# Reshaping an antibody against a bacterial BON domain-containing protein

Our target was a bacterial BON domain-containing protein, or possibly one domain of it: MVDGDTGGVVTLRGNVDSMAQKDLTTEYARDVEGVTKVNNEMTVSAMNKKPAESTVVEKVGALLEAVDDASITALVKTTLRYHRSTSALKPTVETHEGIVSMQGNATTAAQKDLATKLVSDLHGVKKVVNNMTVE

And we started from this antibody Fv: VH: EVQLQESGAELMKPGASVKISCKATGYVPGPNIIEWIKQRPGHSLEWIGEIDIDYDATYYNEKVKGKVTFTADASSNTAYMQLSSLTSEDSAVYYCARTTLLNAYWGQGTTLTVSS VL: DIELTQSPATLSVTPGDSVSLSCRASQSVLIYLHWYQQKSHESPRLLIKYASLLISGIPSRFSGSGSGTDFTLSINSVETEDFGVYFCQQSLELPFTFGGGTKLDIK

Predicted structure:
């Protein structure tokens, strides 16, 4: 799903489950030595284009109605469990005054970083400390 | 349409092993996790555990440790549950399920009968 | 493990009656409490997620309420197709657990 050409320009093609995964793939491609530009032409699944998963997570968050630490911990777990790229992680999650810490194992650095991004975007989260190990 | 098709009913002897399959078809957004649930006659539902087909990642209820093994075949999108050293306590209907944020899809159930 | 206690165990009603079924958790599950219906010889059918969110395709006579430890499933004007067993399930902590069920019988 990578199509490079002369001049360090990389074009990414293929299909991904979410905009977050698409964005993360761009960031990893930018970090490759010799890459000067990334054209990300990957498609997000048609069923996920109006981020239905993130919209539903926002709806669950609204049902909680609270931004206390217990509710933030629960929303973090829900978000990670119901995202195809993070569902296997099952981290230990603790929240203190909006600061979320996660521990456990991740299969790849990309998966760990995606978890951080998804959690950072949640309502009530002030900071994410991701202490998961990549195995 | 999402569908979960389980393998057929099984009649087994004590001490044997059995492998129940759950083939998932149709697209549903979210994780490719198959959960397994046991229901003995006259009892409630008991969550056994789950497998993420894409990552081959398993989680077991501590109560079934040593009894149950989950495997998967990603190419056929099929999950398997093996029960070993069968006893009459293993006689039950076994369901597979796939849960999303807003929905749950259940297989039709596999009836396992263990008798002498 | 989080225990869920459902009451009553059996509820006998006439079609047209309105009913409420209770589910109590041994510790807070926040809103992570879901309701299923199971008819004889069928798989469970999801009715409500997150205490109060009615699932698409489920009749509006079903509703759910509660948070924390006390939850209620309400059926407004029971129909003959509603008879069966109702289970609550929590998904806050692994292992997920189910209540013992409430059987809704025709009187």
């Amino acid at each position: 799903m990578v199509d490079g050409d002369t001049g360090g320009v990389v074009t990414l093609r293929g299909n991904v489950d979410s905009m977050a995964q698409k964005d993360l793939t761009t960031e990893y491609a930018r970090d490759v030595e010799g890459v000067t530009k990334v054209n990300n032409e990957m498609t997000v699944s048609a069923m996920n284009k109006k981020p239905a998963e993130s919209t539903v997570v926002e709806k669950v968050g609204a049902l909680l109605e609270a931004v206390d630490d217990a509710s933030i911990t629960a929303l973090v777990k829900t978000t990670l469990r119901y995202h195809r790229s993070t569902s296997a992680l099952k981290p230990t999650v603790e929240t203190h005054e909006g600061i979320v810490s996660m521990q456990g194992n991740a299969t790849t650095a990309a998966q760990k970083d995606l978890a951080t991004k998804l959690v950072s975007d949640l309502h009530g989260v002030k900071k994410v400390v991701n202490n998961m190990t990549v195995e | 349409e999402v569908q979960l098709q389980e393998s057929g009913a099984e009649l087994m002897k004590p001490g044997a092993s059995v492998k129940i399959s759950c083939k998932a078809t149709g697209y549903v957004p979210g994780p490719n996790i198959i959960e397994w649930i046991k229901q003995r006659p006259g009892h409630s539902l008991e969550w056994i555990g789950e497998i993420d087909i894409d990552y081959d990642a398993t989680y077991y209820n501590e109560k079934v440790k040593g009894k149950v093994t989950f495997t998967a075949d990603a190419s056929s999108n099929t999950a398997y549950m093996q029960l070993s050293s069968l006893t009459s306590e293993d006689s039950a209907v076994y369901y597979c399920a796939r849960t999303t944020l807003l929905n749950a899809y259940w297989g039709q159930g596999t009836t396992l009968t263990v008798s002498s | 493990d989080i225990e869920l206690t459902q009451s009553p165990a059996t509820l006998s009603v006439t079609p047209g009656d309105s009913v409420s079924l209770s589910c109590r958790a041994s510790q807070s599950v926040l809103i992570y409490l879901h309701w299923y219906q199971q008819k004889s010889h069928e798989s469970p059918r999801l009715l409500i997620k997150y205490a109060s969110l009615l699932i698409s395709g489920i009749p509006s006579r079903f509703s759910g309420s509660g948070s924390g430890t006390d939850f209620t499933l309400s059926i407004n004007s029971v129909e003959t197709e509603d008879f069966g067993v109702y289970f609550c399930q929590q998904s806050l902590e692994l292992p997920f657990t189910f209540g013992g069920g409430t059987k809704l019988d025709i009187k």

Let's look at the site. The target's helices offered a hydrophobic surface that included Val56, Val57, Val60, Leu63, Leu64, Ala74 and Tyr82. Beside it lay Arg81 and a loop carrying Arg84, Ser87, Ala88 and Lys90.

Nothing here was measured in the laboratory; both the structures and the effects on binding were computed. Numbering runs sequentially along each chain, without an antibody numbering scheme.

## Heavy-chain L101I+L102D and light-chain L94E

This mutant was predicted to strengthen binding over the start and became the running best. In CDR-L3, light-chain Leu94 had rested against target Lys90, whereas glutamate formed salt bridges with both Lys90 and Arg81. In CDR-H3, heavy-chain Ile101 traded target Val60 for Thr78, and heavy-chain Asp102 stayed against target Val56. Charge pairing plausibly helped, but the replacements arrived together, so none could take the credit.

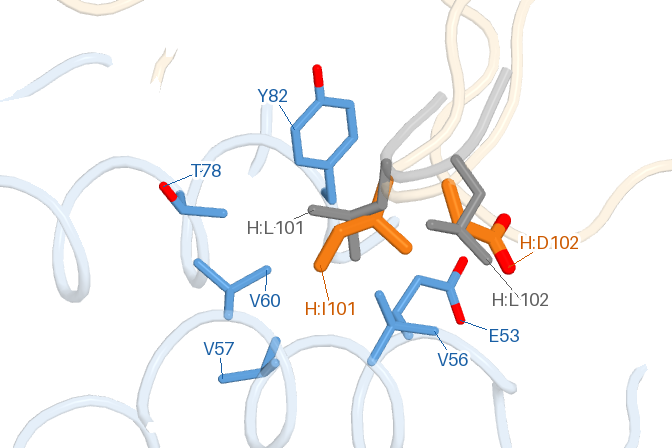
Heavy-chain L101I+L102D, with old side chains gray, new ones orange, and target residues, including Val56, Val60, Thr78 and Tyr82, blue. In every panel, a dashed line is a polar contact in that particular model; the text follows the consensus of the predictions, so the two can differ.

## Heavy-chain A57K+Y59F

Predicted binding hardly moved, and the running best stayed. In CDR-H2, the longer heavy-chain Lys57 leaned on target Ala88. Heavy-chain Phe59 still met target Lys90 but, lacking a hydroxyl, lost the hydrogen bond to target Ala88's backbone.

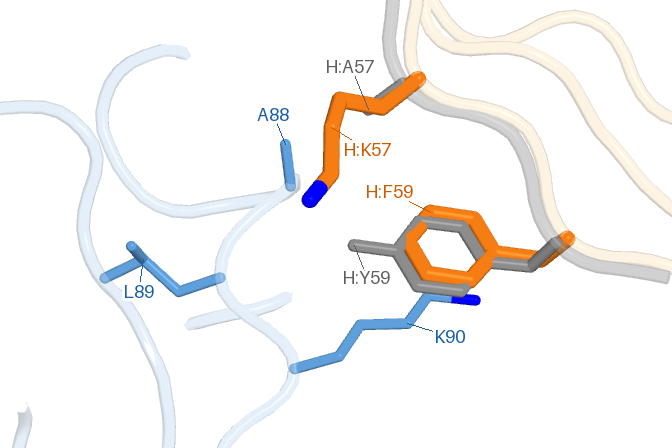
Heavy-chain A57K+Y59F beside target Ala88, Leu89 and Lys90.

## Heavy-chain Y59F+D102E and light-chain Y32F

This combination came out level in the prediction and was not kept. Heavy-chain Phe59 lost its hydrogen bond and only grazed target Lys90, while heavy-chain Glu102 remained on target Val56. In CDR-L1, light-chain Phe32 gave up hydrogen bonds to target Thr78 and the Ala74 backbone, yet still lay against both residues and Leu64. Perhaps the ring mattered more than its hydroxyl.

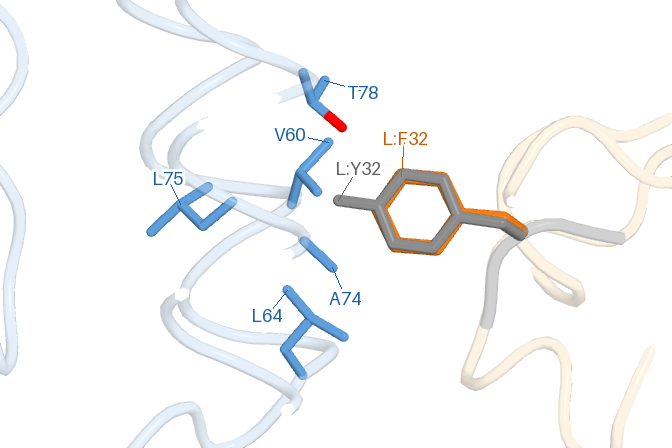
Light-chain Y32F among target Leu64, Ala74 and Thr78.

## Heavy-chain I101S and light-chain F96Y

Together, these were predicted to weaken binding, and both were dropped. Small, polar heavy-chain Ser101 no longer reached target Val57 or Thr78. In CDR-L3, light-chain Tyr96 added a hydrogen bond to target Arg81, but light-chain Glu94 lost its salt bridge to that arginine. Poorer hydrophobic coverage was a likely cost, though neither replacement was tested alone.

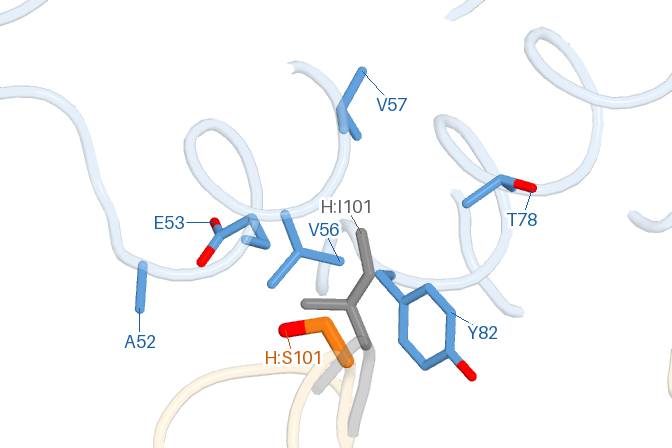
Heavy-chain I101S with target Val56, Val57, Thr78 and Tyr82.

## Heavy-chain G30S+T100S and light-chain Y32F

The prediction was essentially a tie, leaving the running best in place. In CDR-H1, heavy-chain Ser30 lost glycine's backbone hydrogen bond to target Glu53. Heavy-chain Ser100, like threonine before it, merely brushed target Tyr82. Light-chain Phe32 again shed its hydrogen bonds, and this time also its contact with target Leu64.

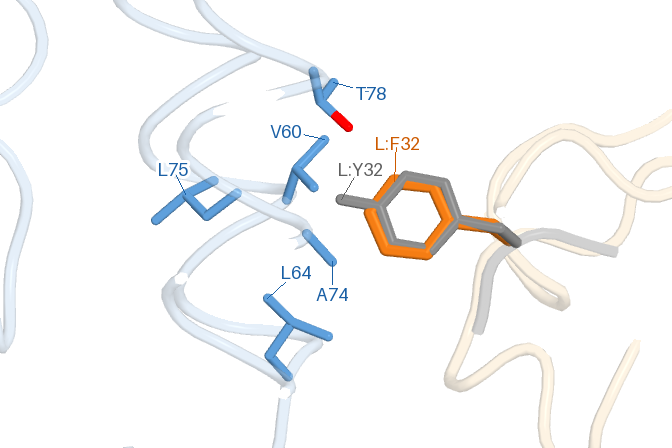
Light-chain Y32F near target Leu64, Ala74 and Thr78.

## Heavy-chain D52N+T99V

This pair came out ahead in the prediction and joined the running best. Heavy-chain Asn52, in CDR-H2, preserved aspartate's hydrogen bond to target Ser87. Heavy-chain Val99, in CDR-H3, touched target Tyr82 less than threonine had. The contacts did not explain the gain, although less polar side chains may have been cheaper to bury.

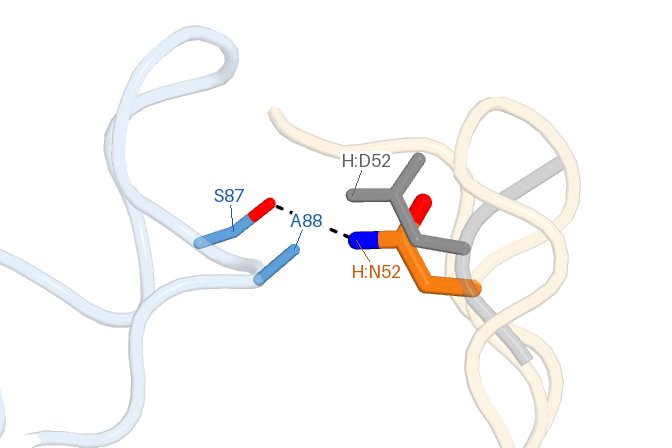
Heavy-chain D52N beside target Ser87 and Ala88.

## Heavy-chain Y59H and light-chain F96Y

Here predicted binding was about the same, so neither replacement went forward. Heavy-chain His59 stayed against target Lys90 without bonding to Ala88, and heavy-chain Tyr55 lost a hydrogen bond to target Arg84's backbone. Light-chain Tyr96 rested on target Arg81 as phenylalanine had. Its tolerance here pointed toward heavy-chain I101S as the earlier problem.

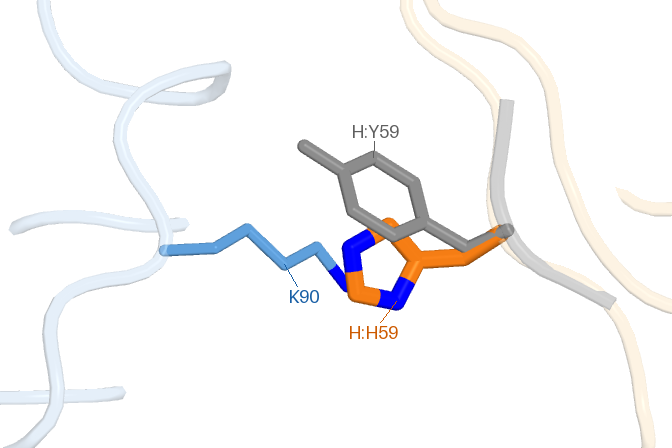
Heavy-chain Y59H beside target Lys90, with the old binder laid onto the new pose.

## Heavy-chain E35L and light-chain S52V+L92W

This mutant came out far behind in the prediction and was discarded. Leucine at heavy-chain position 35, in CDR-H1, removed a salt bridge to target Arg81. Light-chain Val52, in CDR-L2, and Trp92, in CDR-L3, made fuller contact with target Leu63 and Ala74, respectively. Losing a negative charge near the arginine may have hurt, but so may the bulky tryptophan.

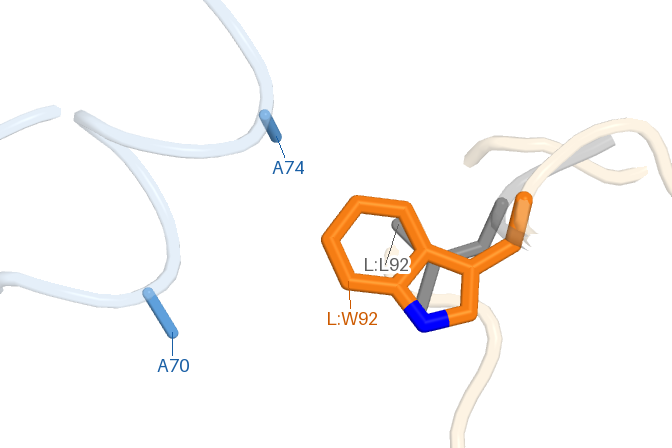
Light-chain L92W with target Ala70 and Ala74.

## Heavy-chain N32S+I33V+Y59F

No real change in binding was predicted, and the running best held. In CDR-H1, heavy-chain Ser32 skimmed target Arg84 as asparagine had, while the shorter heavy-chain Val33 lost faint contacts with target Arg81 and Ser87. Heavy-chain Phe59 once more kept target Lys90 and gave up the bond to Ala88.

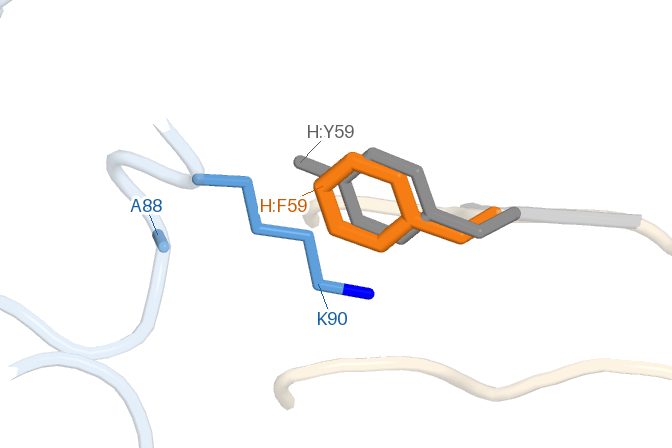
Heavy-chain Y59F near target Ala88 and Lys90.

## Heavy-chain N32T

This single replacement was predicted to strengthen binding and was carried forward. Asparagine had only grazed target Arg84, and threonine made no lasting target contact at all. Next door, however, heavy-chain Ile33 settled against target Arg81 and Tyr82, and light-chain Tyr32 gained contact with target Leu64. Meanwhile, heavy-chain Glu50 lost its salt bridge to target Lys90, and heavy-chain Tyr59 its bond to target Ala88. The benefit was probably indirect, with branched threonine reshaping CDR-H1.

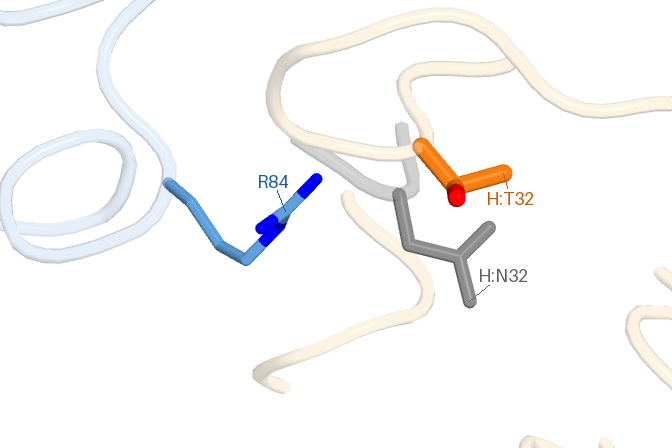
Heavy-chain N32T with target Arg84.

## Heavy-chain P31W

The prediction put this mutant behind, so proline stayed. From CDR-H1, heavy-chain Pro31 had nestled against target Tyr82, His83, Arg84 and Ser87. Tryptophan held none of those contacts, and heavy-chain Ile33 lost target Tyr82, although heavy-chain Glu50 regained target Lys90. This spot seemed to suit a compact, rigid ring.

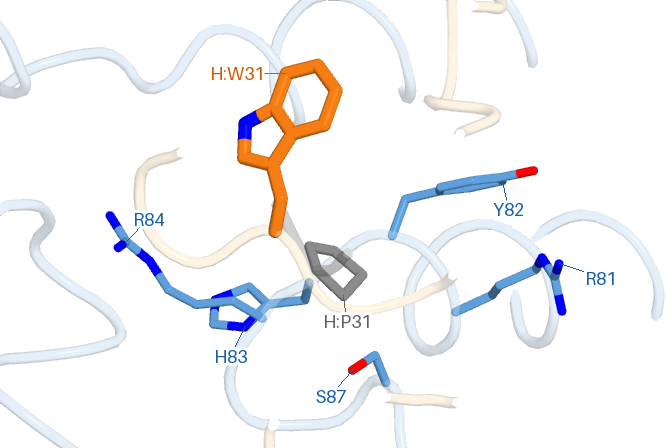
Heavy-chain P31W near target Tyr82, His83, Arg84 and Ser87.

## Heavy-chain I33L+E35D and light-chain S52L

These replacements left predicted binding roughly unchanged and were not adopted. Heavy-chain Leu33 retained target Arg81 and Tyr82, and light-chain Leu52 and Leu53 closed in on target Leu63. Notice that the shorter heavy-chain Asp35 lost the salt bridge to target Arg81. That loss alone therefore seemed insufficient to explain the E35L mutant; keeping a nearby negative charge, or gaining contacts elsewhere, may have compensated here.

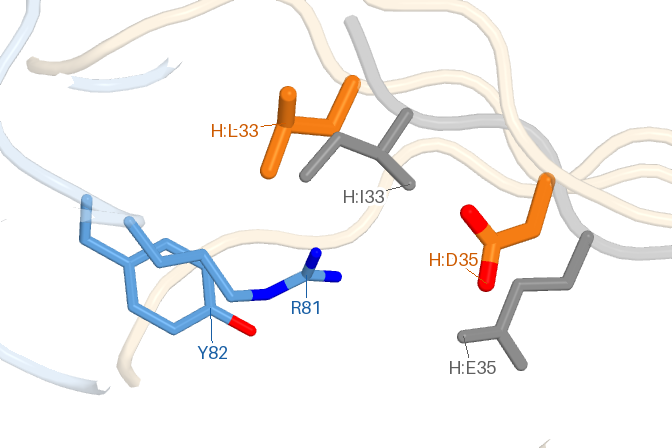
Heavy-chain I33L+E35D with target Arg81 and Tyr82.

## Light-chain Y32Q+S52I

Binding was predicted to weaken, and the running best remained. Light-chain Gln32 still hydrogen-bonded to target Thr78, but lost the ring's contacts with target Leu64 and Thr78 and the bond to Ala74's backbone. Light-chain Ile52 gained target Leu63, while light-chain Leu30 and Ile31 slipped off target Leu64 and Leu63, respectively. With phenylalanine tolerated at light-chain position 32 and leucine at 52, the missing ring was the likelier cause.

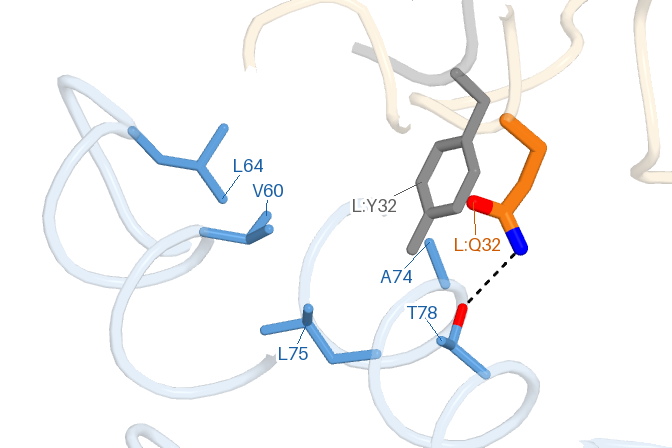
Light-chain Y32Q among target Leu64, Ala74 and Thr78.

## Heavy-chain P29E

This mutant drew level in the prediction and was not retained. Heavy-chain Pro29, in CDR-H1, had lain against target Glu53, whereas glutamate only brushed target Ala20. The proline contact appeared dispensable.

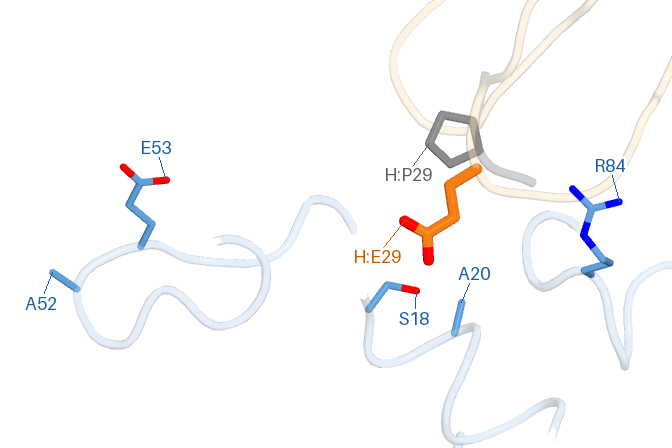
Heavy-chain P29E with target Ala20 and Glu53.

## Heavy-chain N32T+D52N+T99V+L101I+L102D and light-chain L94E

These replacements made the overall best design, which came out far ahead of the start in the prediction, with a confidently modelled interface: VH: EVQLQESGAELMKPGASVKISCKATGYVPGPTIIEWIKQRPGHSLEWIGEINIDYDATYYNEKVKGKVTFTADASSNTAYMQLSSLTSEDSAVYYCARVTIDNAYWGQGTTLTVSS VL: DIELTQSPATLSVTPGDSVSLSCRASQSVLIYLHWYQQKSHESPRLLIKYASLLISGIPSRFSGSGSGTDFTLSINSVETEDFGVYFCQQSLEEPFTFGGGTKLDIK

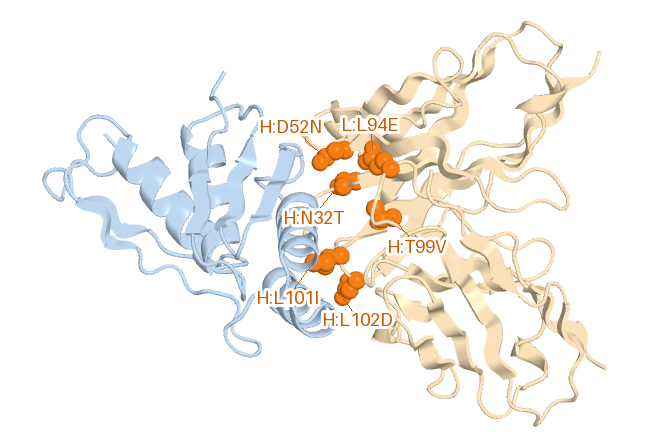
The whole final complex, with the target pale blue, the binder pale orange, and side chains that differ from the start as orange spheres.

So what did this target want? Along its helices, the predictions favored hydrophobic cover: a branched side chain at heavy-chain position 101 and an aromatic ring at light-chain position 32, supported by light-chain Leu30 and Ile31. Around target Arg81 and Lys90, they favored acidic side chains at heavy-chain positions 35 and 50 and light-chain position 94. By the target's loop, they favored compact heavy-chain Pro31, threonine beside it, and a neutral hydrogen-bond partner at heavy-chain position 52. Of these preferences, only those at heavy-chain positions 31 and 32 rested on single replacements.

The hydroxyls of heavy-chain Tyr59 and light-chain Tyr32 looked optional. The predictions argued against tryptophan at heavy-chain position 31 and, less certainly, against a small polar residue at heavy-chain 101, a ringless one at light-chain 32, or a hydrophobic one at heavy-chain 35 combined with bulk at light-chain 92.